Nanobody variants against a RelE/ParE family toxin

The target was a type II toxin-antitoxin system RelE/ParE family toxin from Flavobacterium.

Target sequence: MARRLIWSVESRNSRKNIFDYWNNRNKSKVYSRKQNLLFNTNLKIVVQLPELGKPTFRKDSKFIIISHFEIIYKITPDEIVVLDIWDTRQKPQDFPIK

Starting nanobody, numbered sequentially rather than by an antibody scheme: QVQLQESGGGLVQAGGSLRLSCAASGRSISNYAMGWFRQAPGKEREFVTAIGPEGDIPNYADSVKGRFTISRDNAKNTAYLQMNSLKPEDTAVYYCAGGFLGDARGSSGYRYWGQGTQVTVSS

Predicted structure:
């Protein structure tokens, strides 16, 4: 049996905020819809091969990179839980600044 | 997004103690590793300590082992740094950071940063 894919409350909020940002900036939902399709396509692969992700500080979690987004997920026996999404193009502060 | 705010910095005599707090807002920190970094005048920023999302085994820089203790209270959405036996060389701006990429000791593994709090240790 394949694991279920679950979006945590925090990850759904992050996804919404990311899409709101790009929809406003682009005055169109085209980019966000395309990125959502990429998220879903790649997360189906993660459900089948959860260990393909890169290591995190947590032993039970991995991350993948899709475009300029980092998606962090937790692996349990029954579930893949998306914990957060980070948009690397929306970072107003990388501190400390060099 | 997560906003991090440090507090508890100040002036303290050598051998003294100080407790820093890092309050998070906007979202829960329960899924993040939390770390502390510091930067002294004229030096590069350095790793101090980090703690995993479940409070799992803390990682400490050699220079602070045995003197500093990291902790977290997820119910209060806050991370802490207890600094004991302070030395003048501990003088720095201390930054709280949150993230969970694979190298907790590297600043590039953290996505959220506080503004910093000054700690000054007089001899």
């Amino acid at each position: 049996m394949a694991r279920r894919l679950i979006w945590s409350v925090e990850s759904r909020n992050s996804r919404k905020n990311i899409f709101d940002y790009w929809n406003n900036r682009n005055k169109s939902k085209v980019y966000s819809r395309k990125q959502n399709l990429l998220f879903n396509t790649n997360l189906k692969i993660v459900v089948q091969l959860p260990e393909l992700g890169k290591p995190t500080f947590r032993k039970d979690s991995k991350f993948i990179i899709i475009s300029h987004f980092e998606i962090i997920y937790k692996i349990t026996p029954d579930e893949i839980v998306v914990l957060d999404i980070w948009d690397t193009r929306q970072k107003p502060q990388d501190f400390p600044i060099k | 997004q997560v906003q991090l705010q440090e507090s508890g910095g100040g002036l303290v005599q050598a051998g003294g103690s100080l407790r820093l707090s890092c309050a998070a807002s906007g979202r829960s920190i329960s899924n993040y590793a939390m770390g502390w970094f510091r930067q002294a005048p004229g030096k590069e920023r350095e790793f101090v300590t980090a703690i995993g999302p479940e409070g799992d085994i803390p990682n400490y820089a050699d220079s602070v082992k045995g003197r500093f203790t990291i902790s977290r209270d997820n119910a209060k959405n806050t991370a802490y740094l207890q600094m004991n036996s302070l030395k003048p060389e501990d003088t720095a701006v201390y930054y709280c950071a949150g993230g969970f990429l694979g190298d907790a000791r590297g600043s590039s593994g953290y996505r959220y940063w506080g503004q910093g709090t000054q700690v000054t240790v007089s001899s």

All structures and binding effects described here were computed, and none was tested at the bench.

The first variant, p.Arg27Ile + p.Arg111Tyr, left predicted affinity about level with the starting design, which remained the baseline. In the binder's CDR1, isoleucine gave up Arg27's hydrogen bond to target Ser14 and salt bridge to Asp84. In CDR3, Tyr111 traded a salt bridge to target Glu70 for packing on Lys91 and a hydrogen bond to the Asp87 backbone. The binder also shifted, and the gains and losses may have cancelled.

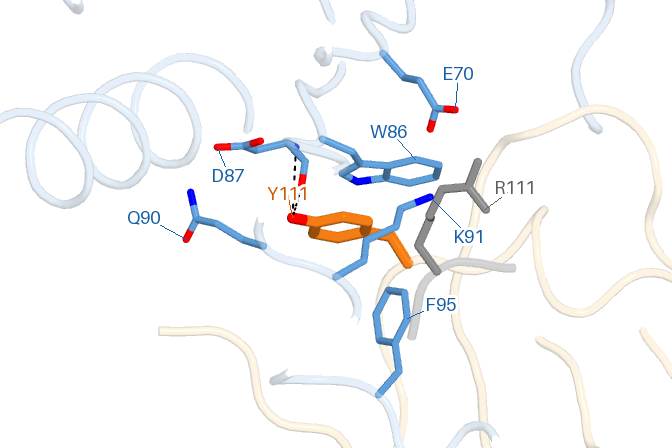
The p.Arg111Tyr change, with the old side chain gray, the new one orange, and target residues including Glu70, Trp86, Asp87 and Lys91 blue. Here and below, any dashes link polar atoms that lie close in one sampled model; the text follows the consensus of the predictions, so the two can differ.

With p.Asn31Leu + p.Gly102Ala, predicted affinity increased, and both changes entered the baseline. The old residues had only grazed the target. Now Leu31 in CDR1 rested against target Leu83, and Ala102 in CDR3 against target Pro55 and Thr56. The added nonpolar surface probably filled gaps, though either change could have supplied the benefit.

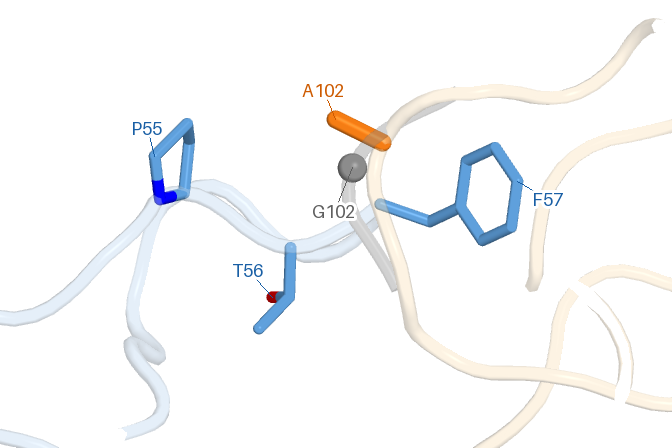
The p.Gly102Ala change beside target Pro55, Thr56 and Phe57.

Next, p.Leu31Ser + p.Ala33Val decreased predicted affinity and was dropped. These CDR1 positions had touched target Leu83 and Phe57, respectively, but the variant could not be placed reliably. Serine may have offered too little hydrophobic surface, or branched valine may have crowded the target's ring.

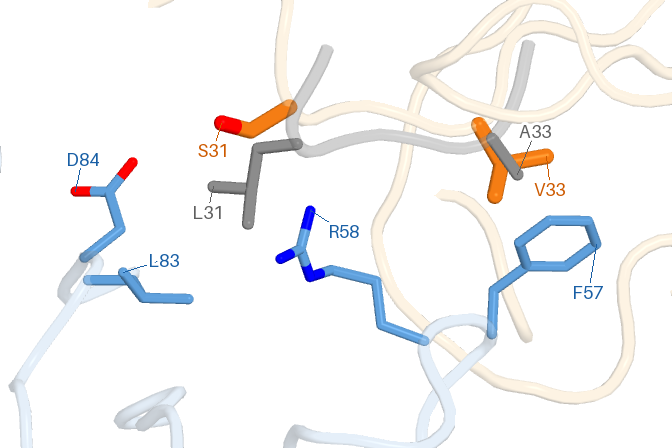
The p.Leu31Ser + p.Ala33Val changes near target Phe57, Arg58, Leu83 and Asp84.

The pair p.Ser30Ala + p.Leu101Tyr made little difference to predicted affinity, so the baseline stood. Binder position 30 only brushed target Arg58 either way. In CDR3, Tyr101 kept leucine's contact with target Phe63 and reached Glu70 with a hydrogen bond. That bond may have merely repaid the cost of taking both polar groups away from water.

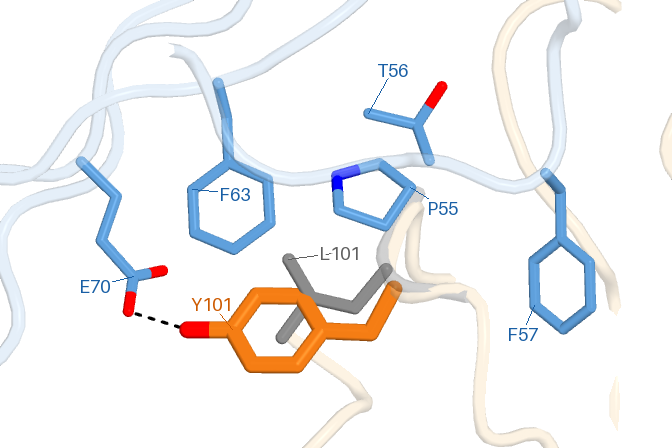
The p.Leu101Tyr change with target residues including Phe63 and Glu70.

After p.Leu101Pro, predicted affinity was essentially unchanged, and leucine stayed. Proline left target Phe63 for Phe57, making both packing and a main-chain hydrogen bond there. Binder Phe100 gained packing nearby but lost its own main-chain bond to target Phe57, while binder Glu54 lost a salt bridge to target Arg58. The contacts seemed to have been rearranged without net benefit.

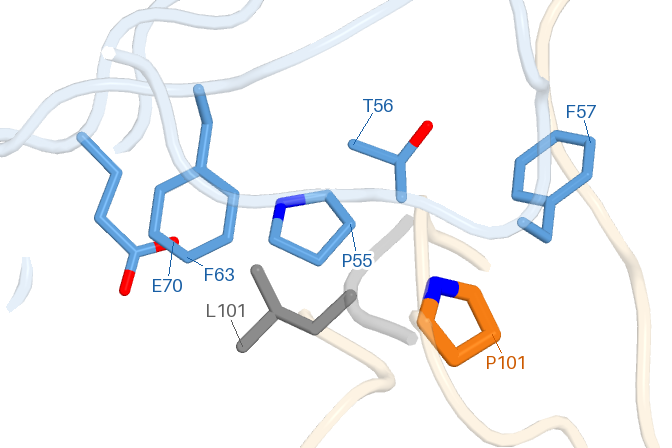
The p.Leu101Pro change near target Pro55, Thr56, Phe57 and Phe63.

Combining p.Pro53Leu + p.Leu101Phe also held predicted affinity steady, and neither was kept. Leu53 in CDR2 met target Phe57 and Arg58, as proline had. Binder Phe101 retained target Phe63 and added Glu70, but the salt bridge from binder Glu54 to target Arg58 disappeared. Extra bulk at position 101 had again brought no evident advantage.

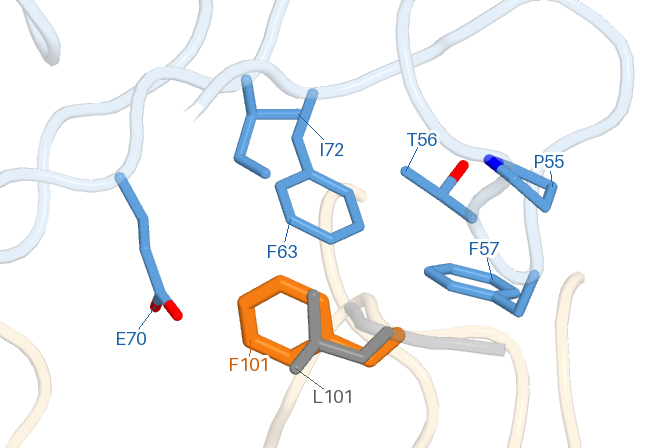
The p.Leu101Phe change among target residues including Phe57, Phe63 and Glu70.

The single change p.Leu31Ile left predicted affinity about the same, and the baseline kept leucine. Both isomers lay against target Leu83, suggesting that this CDR1 contact was insensitive to where the side chain branched.

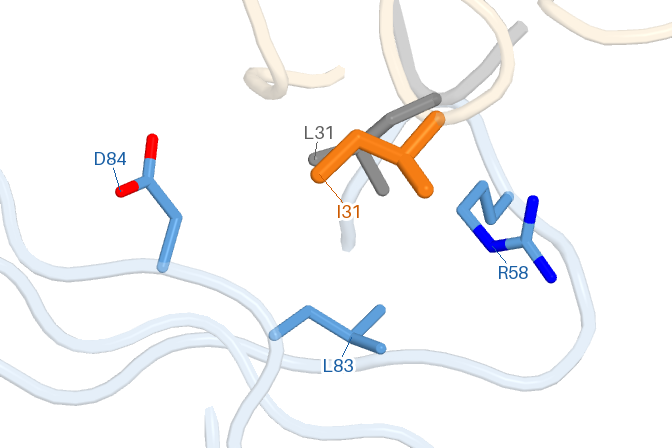
The p.Leu31Ile change beside target Arg58, Leu83 and Asp84.

The variant p.Tyr32Phe + p.Phe100Leu increased predicted affinity and became the baseline. Without its hydroxyl, CDR1 residue 32 exchanged a hydrogen bond to target Asp84 for packing on Trp86. In CDR3, Leu100 lost the main-chain bond to target Phe57 but touched Phe63 and Trp86 as well as Ile72. The binder shifted, and its Gln1 and Arg27 formed hydrogen bonds to the target backbone at Asp87 and Ile85, respectively, while its Arg111 and Tyr112 left target Trp86. Together, the changes may have seated the binder better on this hydrophobic patch.

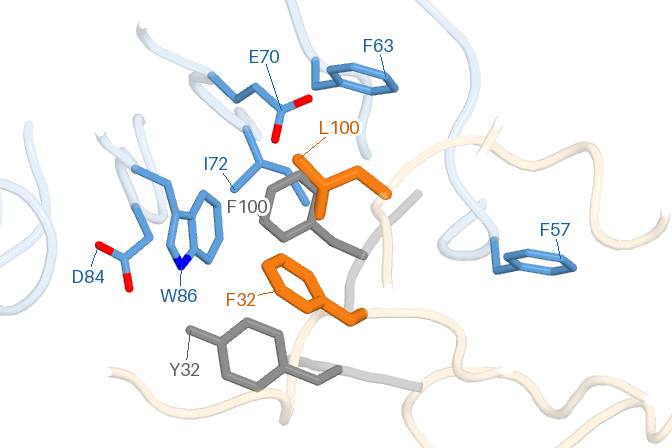
The p.Tyr32Phe + p.Phe100Leu changes with target residues including Phe63, Ile72, Asp84 and Trp86.

With p.Ala33Ile + p.Ala104Thr, predicted affinity decreased sharply, and both alanines were retained. From CDR1 and CDR3, their methyl groups had each touched target Phe57, whereas the variant gave no dependable binding arrangement. Branched side chains probably did not fit around that ring. This agreed with the earlier valine at position 33, although neither variant changed that position alone.

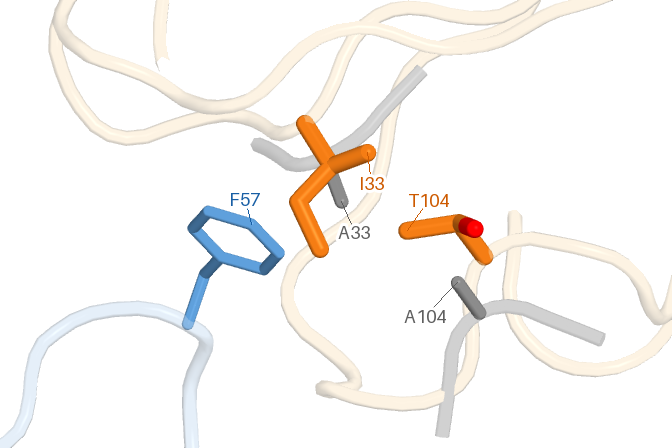
The p.Ala33Ile + p.Ala104Thr changes around target Phe57.

On its own, p.Gly109Asp caused a large decrease in predicted affinity and was discarded. Neither residue at this CDR3 position made a lasting target contact, so direct contacts did not explain the result. Elsewhere, binder Gln1 lost its bond to target Asp87, and binder Ala104 left target Phe57. Glycine may have allowed a loop shape that aspartate disfavored.

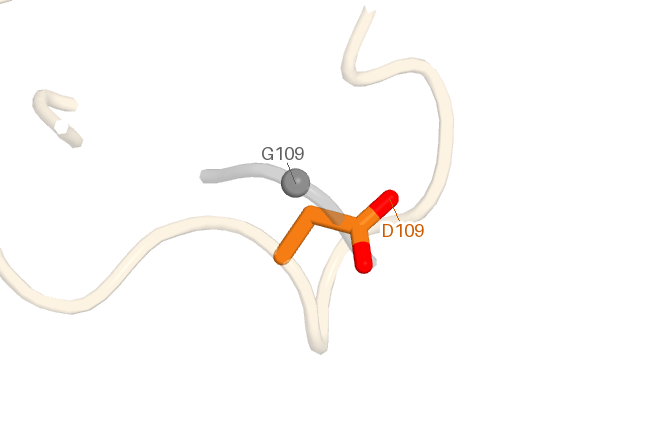
The p.Gly109Asp change, with no target residue close enough to be drawn.

The pair p.Phe32Leu + p.Leu100Ala decreased predicted affinity steeply, leaving the baseline intact. Both binder residues had leaned on target Trp86, with Leu100 also covering target Phe63 and Ile72. With smaller side chains, the binder's position became uncertain, probably because too little hydrophobic surface remained to cover the patch.

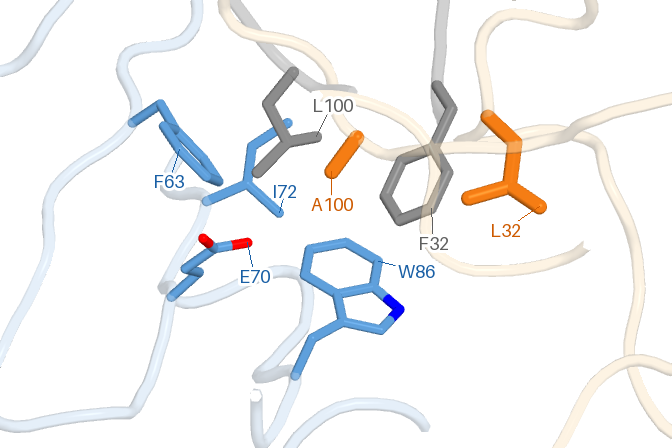
The p.Phe32Leu + p.Leu100Ala changes facing target Phe63, Glu70, Ile72 and Trp86.

For p.Arg27Trp + p.Ala102Phe, predicted affinity decreased greatly, and the variant was set aside. Binder Arg27 had bonded to target Ser14, Asp84 and Ile85, while binder Ala102 had sat close enough to target Pro55 for a main-chain hydrogen bond. No trustworthy complex emerged. Tryptophan could not supply arginine's charge, and phenylalanine may have been too large for alanine's space.

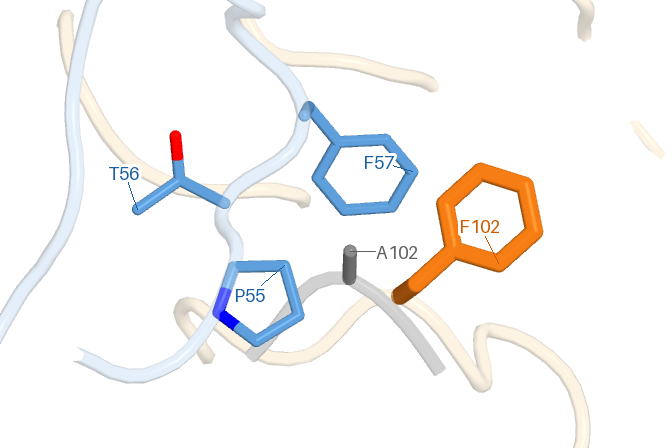
The p.Ala102Phe change beside target Pro55, Thr56 and Phe57.

Tested alone, p.Ala102Pro strongly decreased predicted affinity, so alanine stayed. The binder had no well-defined placement. Proline lacks the amide hydrogen needed to donate a main-chain hydrogen bond, and it restricts backbone angles. Either property could have disrupted the close pairing of CDR3 with target Pro55.

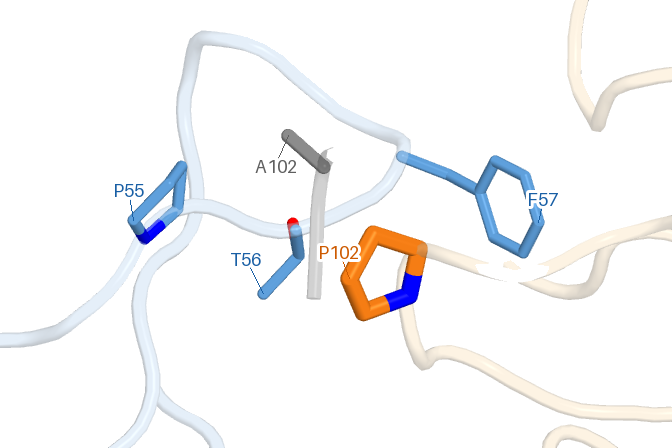
The p.Ala102Pro change next to target Pro55, Thr56 and Phe57.

The variant p.Arg27Tyr + p.Ala102Asp brought another large decrease in predicted affinity and was rejected. Its binding geometry was unresolved. Tyrosine could not preserve the salt bridge to target Asp84, and aspartate put a charge where a methyl group had met target Pro55 and Thr56. Since both aromatic replacements of binder Arg27 came with changes at position 102, their own cost remained unknown.

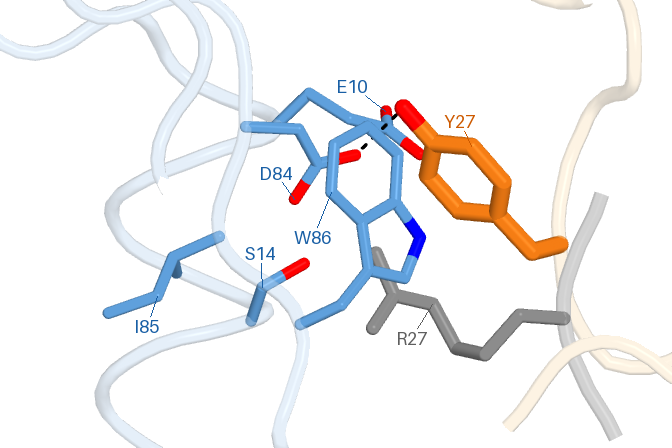
The p.Arg27Tyr change near target Glu10, Ser14, Asp84, Ile85 and Trp86.

With p.Arg111Met, predicted affinity increased, and methionine joined the baseline. This CDR3 residue lost its salt bridge to target Glu70, yet still lay against Glu70 and Thr88 and now reached Trp86. Binder Tyr112 gained a hydrogen bond to the target Asp87 backbone, while binder Leu101 loosened from target Pro55 and Phe63. A flexible nonpolar chain apparently suited the space beside the tryptophan better than a charged one, which is costly to strip of water.

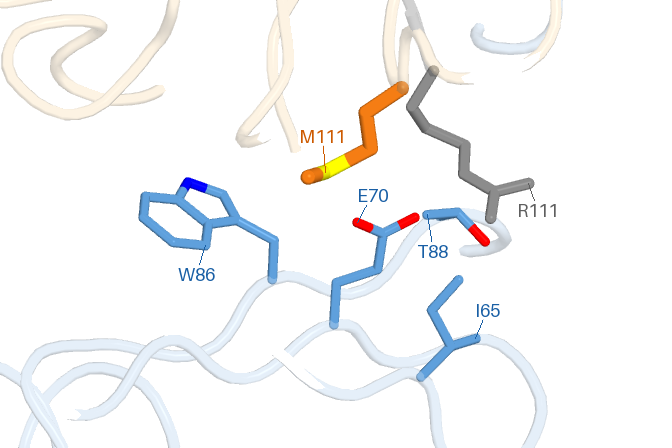
The p.Arg111Met change among target Ile65, Glu70, Trp86 and Thr88.

Introducing p.Gly52Met decreased predicted affinity severely, and glycine was kept. This CDR2 residue had only skimmed target Phe57, but with methionine no convincing complex was found. There may have been no room for a side chain, or the loop may have needed glycine's flexibility.

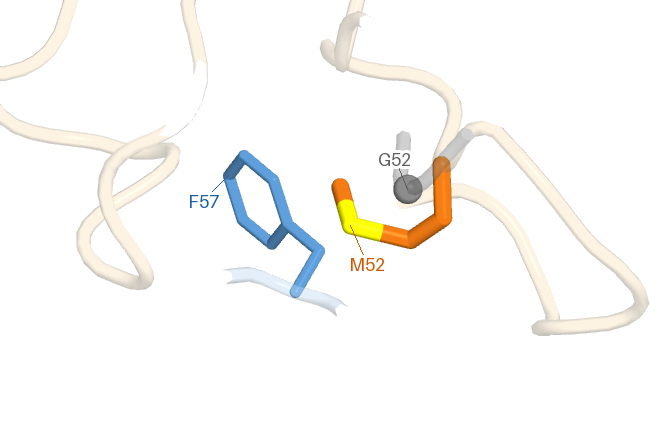
The p.Gly52Met change beside target Phe57.

The pair p.Asp56Tyr + p.Tyr112His decreased predicted affinity and was not carried forward. In CDR2, Tyr56 turned a glancing contact with target Phe57 into packing. In CDR3, His112 bonded to target Glu70 instead of the Asp87 backbone, and binder Met111 lost target Trp86. Those losses may have outweighed the new contacts, including one between binder Gln3 and target Pro92.

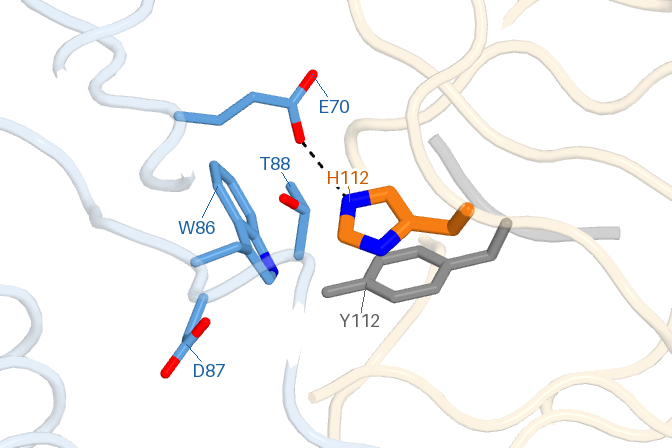
The p.Tyr112His change near target Glu70, Trp86, Asp87 and Thr88.

After p.Leu101His + p.Met111Arg, predicted affinity decreased sharply, and the baseline held. Binder His101 touched target Phe63, while binder Arg111 regained the salt bridge to target Glu70 but lacked methionine's contact with Trp86. The binder shifted, and its Tyr112 lost the bond to target Asp87. Undoing the favorable methionine probably contributed, though histidine may have added to the cost.

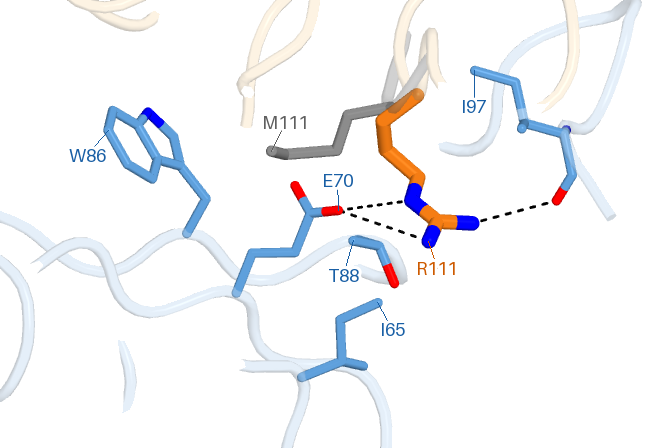
The p.Met111Arg change with target residues including Glu70, Trp86 and Thr88.

The variant p.Ile57Ser + p.Leu101Ser increased predicted affinity and became the baseline. Both old side chains had made only marginal contact. Now the binder's Ser57 in CDR2 settled against target Phe57, and its Ser101 in CDR3 against target Phe63. Smaller polar residues may have allowed a closer approach or left less nonpolar surface exposed, but their separate contributions were unknown.

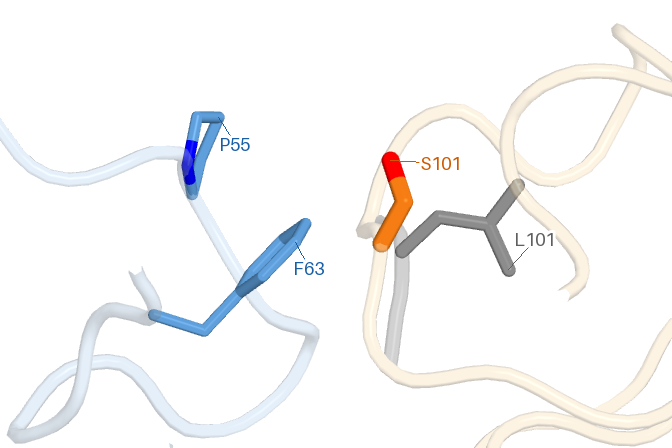
The p.Leu101Ser change beside target Pro55 and Phe63.

That variant was the best overall, with a confidently modeled interface and a large increase in predicted affinity over the start. It carried p.Asn31Leu + p.Tyr32Phe + p.Ile57Ser + p.Phe100Leu + p.Leu101Ser + p.Gly102Ala + p.Arg111Met.

Final sequence: QVQLQESGGGLVQAGGSLRLSCAASGRSISLFAMGWFRQAPGKEREFVTAIGPEGDSPNYADSVKGRFTISRDNAKNTAYLQMNSLKPEDTAVYYCAGGLSADARGSSGYMYWGQGTQVTVSS

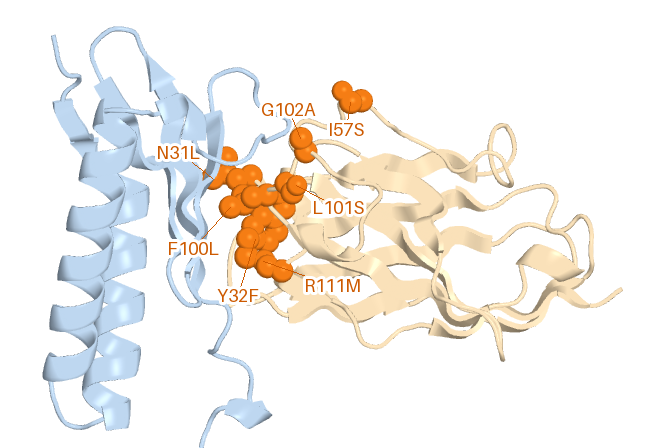
The whole final complex, with the target pale blue, the binder pale orange, and side chains that differ from the start as orange spheres.

The predictions favored nonpolar coverage of target Trp86, supplied in the end by binder Leu31, Phe32, Leu100, Met111 and Tyr112, with Leu100 extending to target Phe63 and Ile72. Methionine was preferred at position 111 even at the price of a salt bridge. Polar contacts bordered this patch: binder Arg27 bonded to target Ser14, Asp84 and Ile85, and binder Gln1 and Tyr112 to the target Asp87 backbone.

Around the target loop from Pro55 to Phe57, the predictions favored small binder residues: alanine at 33, 102 and 104, glycine at 52, and serines together at 57 and 101, although 101 tolerated several shapes. They argued against proline at 102, methionine at 52 and aspartate at 109, each tested alone. With less certainty, because the changes came in pairs, they also argued against branched replacements for Ala33 and Ala104, bulk or charge at 102, and shrinking Phe32 and Leu100 together.